# Fitting a minibinder to a SUKH-4 family immunity protein

This site on a SUKH-4 family immunity protein from Actinomycetes poses a mixed chemical problem. It combines nonpolar helical surfaces, a strand edge with backbone groups available for hydrogen bonding, and many charged side chains. A binder must cover the nonpolar patches without leaving polar groups cut off from both water and partners.

Target sequence: MNSYSLVLGSGAVWMVRGYDDGGGEQGYELVNSSVLGLQRVLAVWEEFVRSGWSDEDDGYEEYVEGVVGRARDGDPEAFGDEEAWWARHFEEVELGVLVPEGA

Starting minibinder, 73 residues: MKLSIKEQKKLLVKLLVYFIRLFRIPMKSKSPEARYNLADFSDPKRPGKYRTEPPGGEAFTVSFKELEKIFNQ

Co-folded model of the target and the binder:
């Protein structure tokens, strides 16, 4: 069971696995450096998933490069580790593995 | 702009509920082994790397179960 933690001193948002598992070892993964960073990256994610683009459209690759760039700009620390949550998802967007369903 | 701790908690819960809603928007994956469940972050085929040490300092924590209750209102 996953939980989400706001670290009060820094404002960072972490995912916590195993929080309610009754004494199991917990795992921690940075999601965003701040709540506003989460808001900015999530807005880019929403734009992408609702875009109506097909990966066969002219300009799709340029659009995706822009999406990934704007997501990174929204919270650069969230992308500082290539194995981090947002970094993994936007890598799949960048590589064309994860695409909108289409118009 | 600087948010109070109370404002940050409220915004976080709102954003996470919205995040769950975005998970339900259909997406195509060209890799059958890549599955993403943004709502509960459980992907047994591609688990993220996790630290075993908590981030330092006091934290406010909300569970996926709590977020589901809010979402299902």

All structures and binding effects described here are computed predictions, not laboratory measurements. Each candidate applies the binder changes in its heading to the reference, the best design so far, and only an improvement replaces that reference.

## Phenylalanine 19 to tryptophan, proline 54 to valine

Binder Phe19, in the first helix, rests against target Leu42, Trp85 and Trp86, while loop residue Pro54 meets target Tyr28. Here the pair raises predicted binding and is carried forward.

Trp19 additionally reaches target Val31 and Leu38, and Val54 lies against target Ser5 and Trp14. The larger ring may fill the nonpolar pocket better, although either change could be responsible.

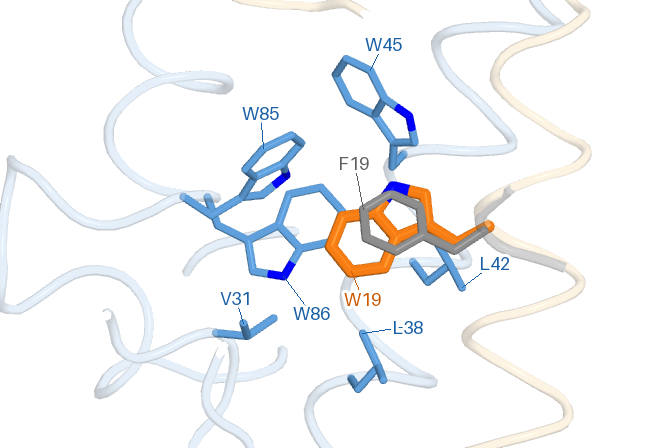
Phenylalanine 19 to tryptophan (old side chain gray, new orange), with target residues including Leu38, Leu42 and Trp86 in blue. In every panel, a dashed line is a polar contact in that particular model; the text counts only contacts that most of the models share.

## Proline 26 to lysine, serine 42 to threonine, proline 55 to methionine

In the binder's loops, Pro26 touches target Glu101, Ser42 shares a backbone hydrogen bond with target Asn2, and Pro55 meets target Trp14 and Tyr28. Taken together, the changes appear binding-neutral in the model, so the reference stands.

Those contacts survive. Met55 adds target Val16, but binder Val54 loses its packing, perhaps cancelling any benefit.

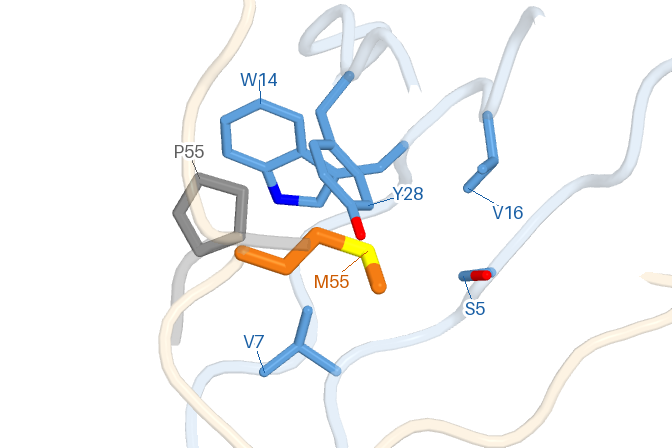
Proline 55 to methionine, beside target Trp14, Val16 and Tyr28.

## Lysine 49 to glutamate, arginine 51 to glutamate, threonine 52 to arginine

This binder loop is lightly attached: Lys49 grazes target Gly18 and Asp20, Arg51 meets target Gln26, and Thr52 has no consistent partner. The predicted outcome is a loss of binding.

Arg52 forms a salt bridge with target Asp20, but neither glutamate finds a firm contact. Added negative charge may be unwelcome near this acidic target.

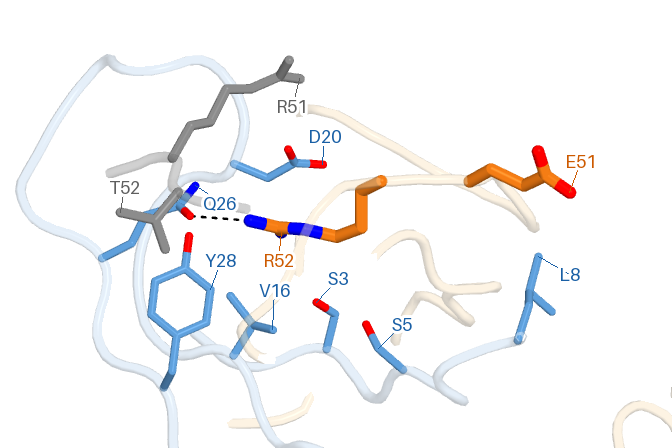
Threonine 52 to arginine and arginine 51 to glutamate near target Asp20 and Gln26, with the old binder overlaid on the new pose.

## Glutamine 8 to leucine, leucine 12 to histidine, tyrosine 50 to arginine

In the binder's first helix, Leu12 sits against target Val13 and Val35. Nearby Gln8 and loop residue Tyr50 only brush the target. Relative to the reference, the changes seem to disfavor complex formation in the prediction.

Binder Leu8 and Arg50 remain peripheral. His12 hydrogen-bonds to the backbone of target Tyr4 but leaves target Val35; a polar ring may suit this patch less than leucine does.

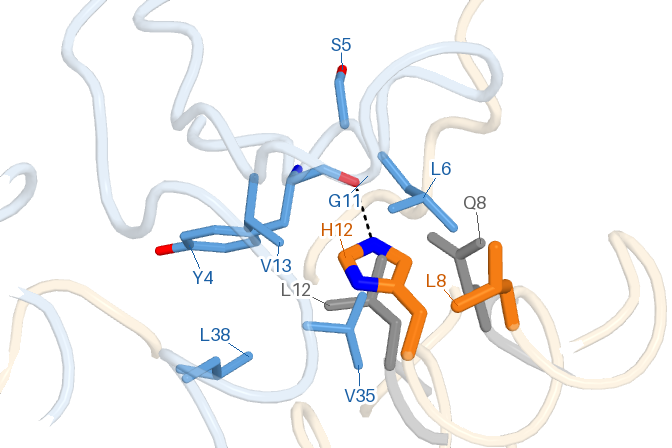
Leucine 12 to histidine and glutamine 8 to leucine, near target Tyr4, Val13 and Val35.

## Isoleucine 25 to lysine, arginine 35 to tyrosine

Binder loop residue Ile25 covers target Val49 and Arg50, while Arg35, in the second helix, skims target His89. Here the pair sharply lowers predicted binding.

Neither replacement keeps a stable contact. Lysine plausibly sacrifices nonpolar packing while bringing like charge toward target Arg50, though its effect is not isolated.

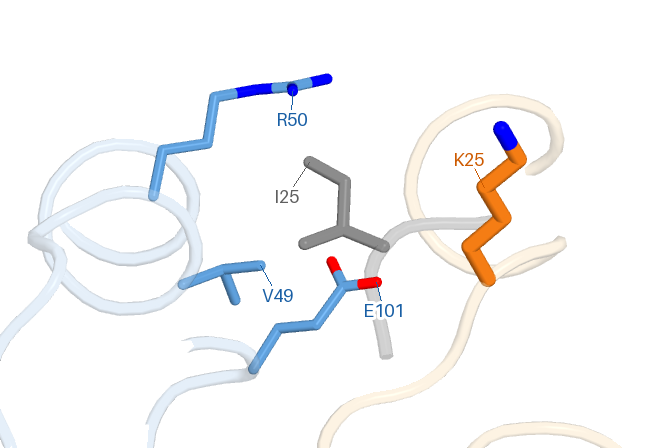
Isoleucine 25 to lysine, with target Val49, Arg50 and Glu101.

## Leucine 11 to phenylalanine, proline 44 to histidine, phenylalanine 60 to leucine

The binder's helical Leu11 touches target Val35, its loop residue Pro44 has no regular partner, and its strand residue Phe60 meets target Leu6 through both backbone and side chain. Taken together, the changes appear to disfavor modelled binding.

Phe11 adds target Gln39 and His44 reaches target Met1. Leu60 keeps the backbone bond but shifts its packing to target Leu8, so uncovering target Leu6 may contribute.

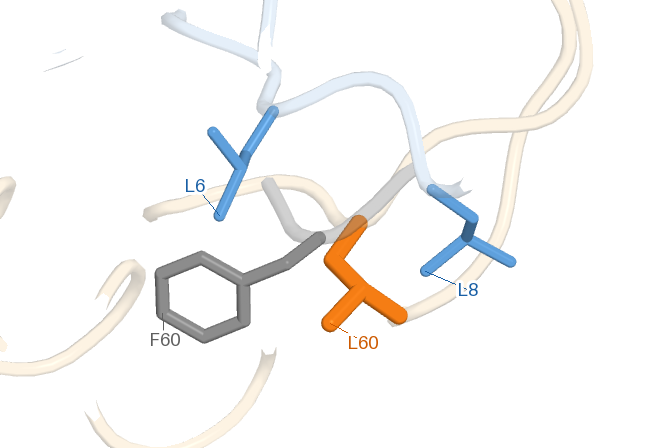
Phenylalanine 60 to leucine, beside target Leu6 and Leu8.

## Isoleucine 5 to glutamate

Ile5, early in the binder's first helix, lightly touches target Leu8. The computed outcome of this change is a loss of binding.

Glu5 makes fuller contact with that leucine. A carboxylate against a hydrocarbon probably gives up hydration with little in return.

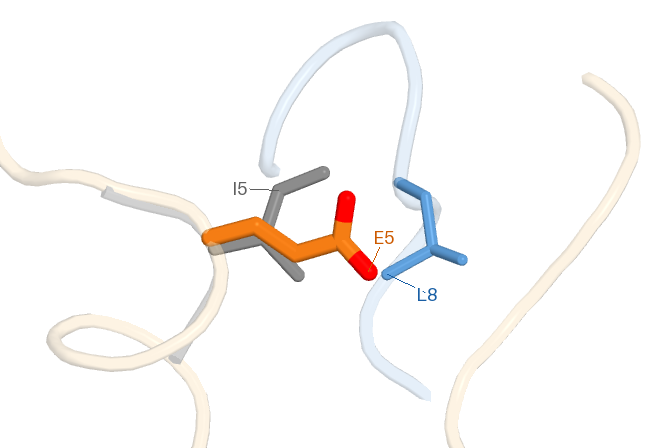
Isoleucine 5 to glutamate, beside target Leu8.

## Leucine 3 to phenylalanine, tryptophan 19 to phenylalanine, isoleucine 25 to leucine

Binder Leu3, near the amino terminus, meets target Leu36; Trp19 occupies its pocket, and Ile25 covers target Val49 and Arg50. Relative to the reference, this set is predicted to disfavor complex formation.

Binder Phe3 and Leu25 retain the old partners, whereas Phe19 loses target Val31 and Leu38. A less completely filled pocket is one plausible cause.

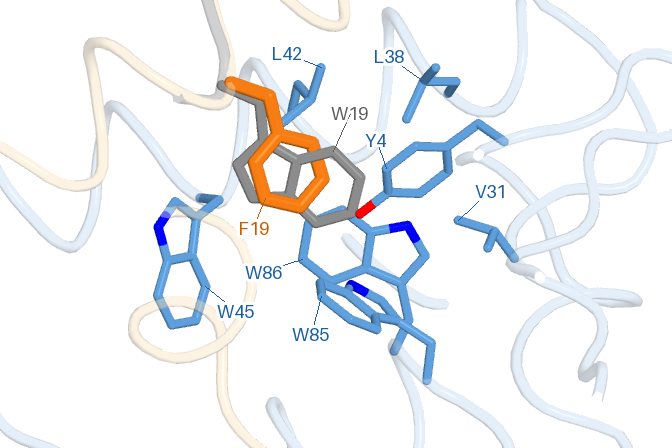
Tryptophan 19 to phenylalanine, among target Val31, Leu38, Leu42 and Trp86.

## Lysine 9 to methionine

Lys9, in the binder's first helix, grazes target Leu6 and Leu8. Here the change lowers expected binding.

Met9 settles against target Leu6, while binder Phe60 loses its packing there. Methionine may be displacing a more useful contact.

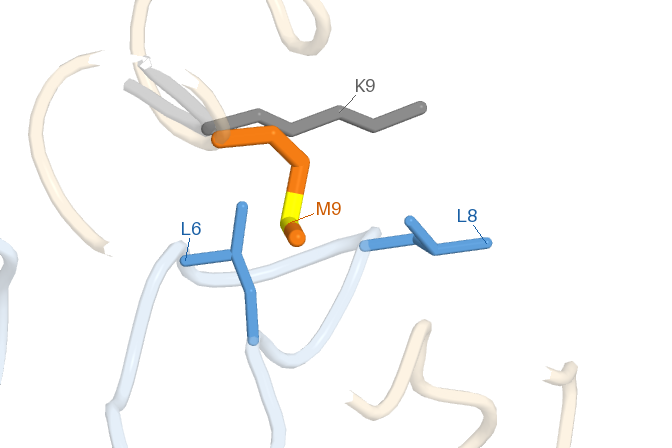
Lysine 9 to methionine, near target Leu6 and Leu8.

## Proline 26 to isoleucine, arginine 35 to tyrosine, threonine 52 to proline

Binder Pro26 meets target Glu101, Arg35 skims target His89, and Thr52 lacks a lasting contact. As a group, the changes appear to disfavor predicted binding.

Ile26 moves to target Val49, while binder Tyr35 and Pro52 find no partners. Binder Leu22, Phe23 and Ile25 each lose packing, suggesting that the end of the first helix is disturbed.

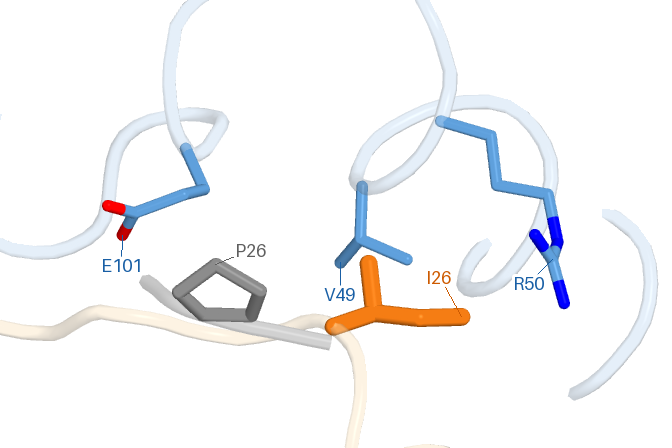
Proline 26 to isoleucine, with target Val49, Arg50 and Glu101.

## Aspartate 40 to glutamate

Asp40, in the binder's second helix, only brushes target Asn2, Arg17 and Trp85. The predicted outcome is a gain in binding, and this candidate becomes the reference.

Glu40 makes a backbone-mediated hydrogen bond with target Asn2. Binder Val54 and Val62 also gain packing on target Tyr28 and Tyr4, respectively. Since charge is unchanged, the extra methylene may help the binder seat itself.

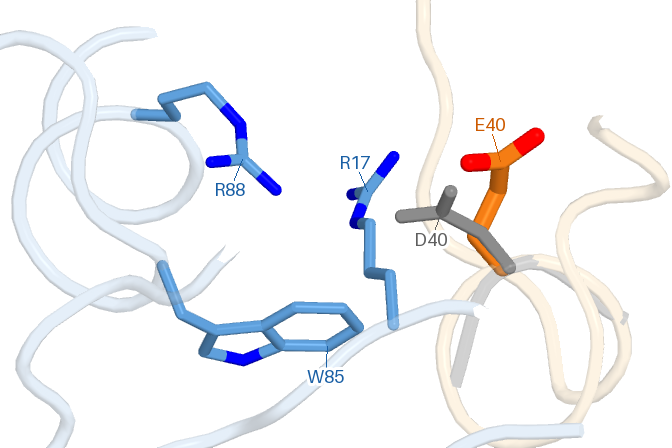
Aspartate 40 to glutamate, near target Arg17, Trp85 and Arg88.

## Tryptophan 19 to phenylalanine, valine 54 to lysine, alanine 59 to methionine

Binder Trp19 fills its pocket, Val54 meets target Ser5, Trp14 and Tyr28, and strand residue Ala59 skims target Ser5 through Leu8. Relative to the reference, the changes seem to disfavor the modelled complex.

Met59 gains packing on target Ser5 and Val7, but Phe19 again loses target Val31 and Leu38, and Lys54 keeps only target Tyr28. The lost packing probably outweighs the addition.

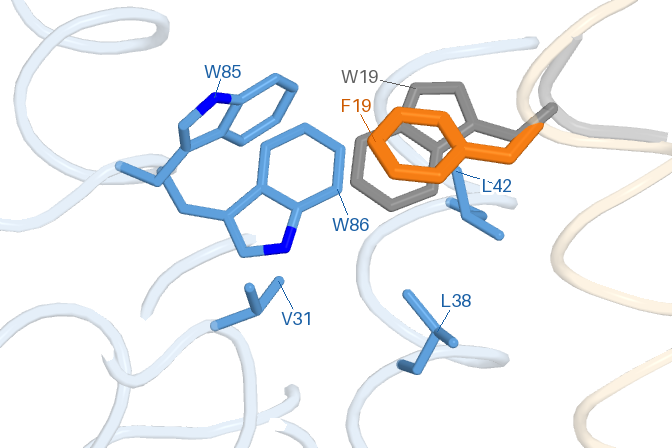
Tryptophan 19 to phenylalanine, with target Val31, Leu38 and Trp85.

## Arginine 51 to lysine

Binder loop residue Arg51 now makes only glancing contact with target Gln26. Here the change keeps predicted binding steady, and arginine stays.

Binder Lys51 is similarly peripheral, which may explain why one positive side chain can stand in for another.

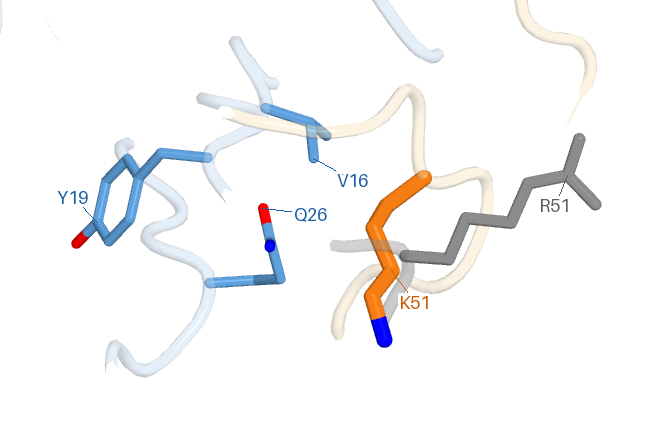
Arginine 51 to lysine, near target Val16, Tyr19 and Gln26.

## Isoleucine 25 to glutamate, glutamate 58 to lysine, alanine 59 to threonine

Binder Ile25 covers target Val49 and Arg50, loop residue Glu58 touches target Leu8 and bonds to its backbone, and Ala59 skims the target strand. Taken together, the changes appear to disfavor computed binding.

Glu25 trades its packing for a salt bridge with target Arg50, Lys58 keeps only the backbone bond, and Thr59 lies against target Ser5, Leu6 and Val7. Lost nonpolar contact may matter, but the whole binder shifts, obscuring the cause.

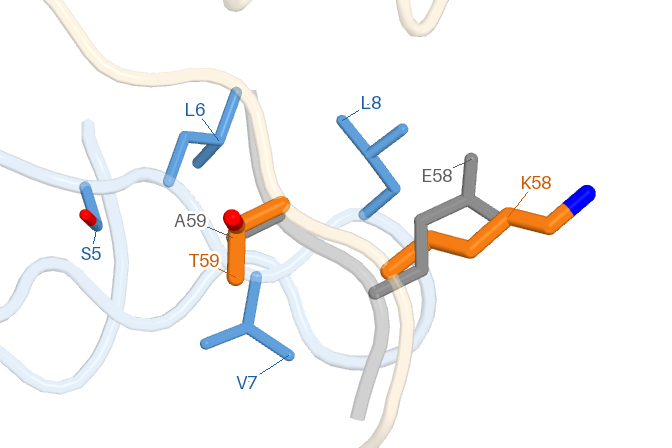
Alanine 59 to threonine and glutamate 58 to lysine, along target Ser5 through Leu8.

## Leucine 3 to tryptophan, lysine 30 to leucine, glutamate 58 to glutamine

Binder Leu3 meets target Leu36, and Glu58 meets target Leu8. Loop residue Lys30 forms a salt bridge with target Asp55 and a backbone bond with target Val97. The predicted outcome is a large loss of binding.

Trp3 keeps its partner, and Gln58 only its backbone bond. Leu30 rests on target Val97 and Val99 but cannot form the salt bridge. That loss, with hydrogen bonds broken elsewhere, may contribute.

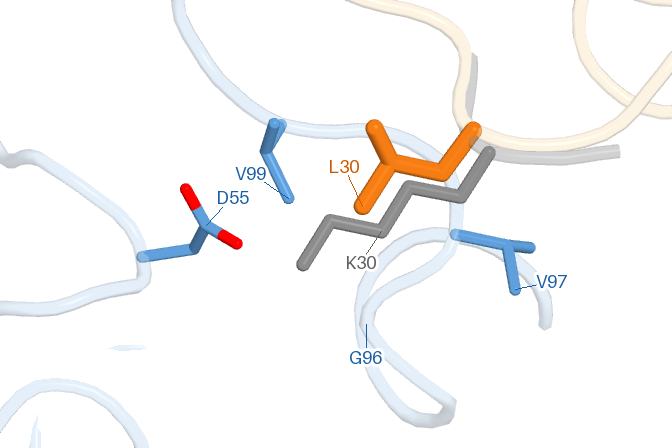
Lysine 30 to leucine, near target Asp55, Val97 and Val99.

## Tryptophan 19 to glutamine, phenylalanine 41 to asparagine, aspartate 43 to serine

Binder Trp19 fills its pocket, Phe41 in the second helix lies against target Tyr4, Met15 and Trp85, and loop residue Asp43 bonds to the backbone of target Met1. Relative to the reference, the changes seem to favor complex formation in the model, and all are carried forward.

Gln19 and Asn41 both hydrogen-bond to target Tyr4, and Ser43 to target Arg88. Satisfied polar groups may compensate for the lost aromatic bulk, although no single change can be credited.

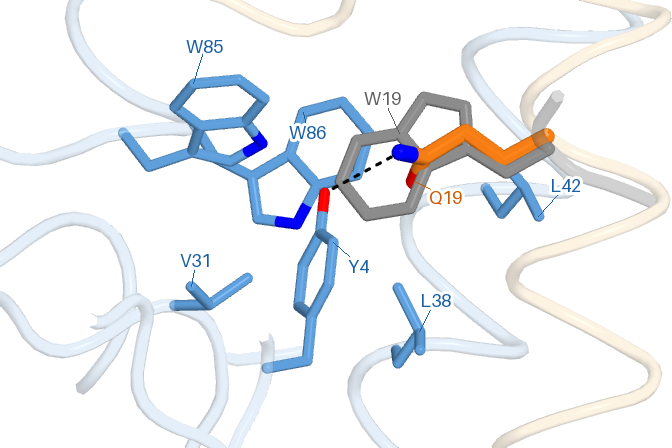
Tryptophan 19 to glutamine, among target Tyr4, Leu42 and Trp86.

## Serine 42 to glycine, lysine 45 to leucine, alanine 59 to threonine

Binder Ser42 grazes target Asn2 and Trp85, Lys45 in the same loop has no stable partner, and Ala59 skims the target strand. Here the changes raise predicted binding and are retained.

Gly42 and Leu45 make backbone-mediated hydrogen bonds with target His89 and Glu92, respectively, while Thr59 covers target Ser5 through Val7. Binder Asn41 loses its bond to target Tyr4. Glycine may let the loop resettle; Thr59 also appears in a rejected candidate, so its contribution is uncertain.

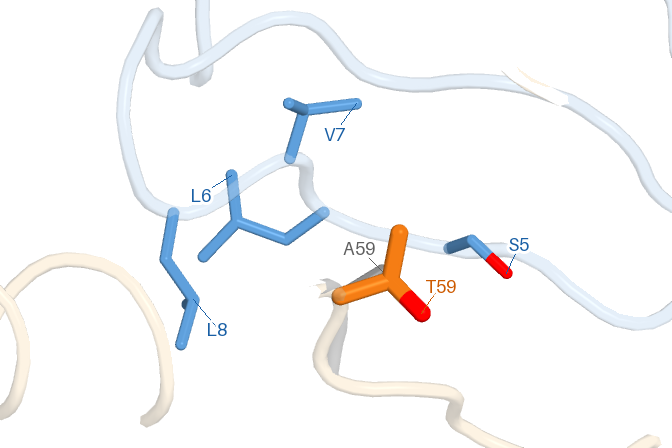
Alanine 59 to threonine, along target Ser5 through Leu8.

## The combined changes

The best design carries Gln19, Glu40, Asn41, Gly42, Ser43, Leu45, Val54 and Thr59. It is predicted to bind far better than the starting design, with a confidently modelled interface.

Final sequence: MKLSIKEQKKLLVKLLVYQIRLFRIPMKSKSPEARYNLAENGSPLRPGKYRTEVPGGETFTVSFKELEKIFNQ

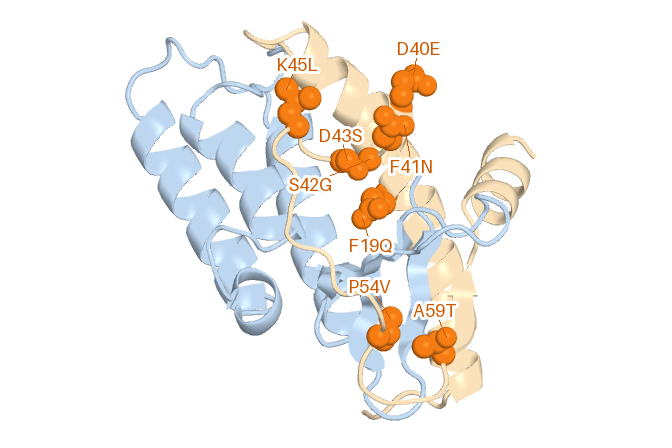
The final complex, with the target pale blue, the binder pale orange and the changed side chains as orange spheres.

The predictions favor a largely nonpolar helical face: binder Leu11, Leu12, Leu15 and Leu22 cover target Val35, Leu38 and Leu42, and binder Phe23 meets target Trp45, Trp85 and Trp86. At binder position 19, candidates with tryptophan fare better than those with phenylalanine, while glutamine bonded to target Tyr4 does better still when introduced with Asn41 and Ser43.

They also favor backbone pairing of binder Glu58, Phe60 and Val62 with target Leu8, Leu6 and Tyr4, keeping the aromatic ring on target Leu6. In the binder's loops, the preferred designs have branched nonpolar side chains at 25 and 54, lysine at 30, and a glycine-containing segment reaching target His89 and Glu92. Just before that segment, glutamate is preferred to aspartate at 40.

The clearest things to avoid are glutamate at binder position 5 and methionine at 9, each unfavorable alone in the model. Charge at 25 and leucine at 30 are also suspect, though they occur only alongside other changes.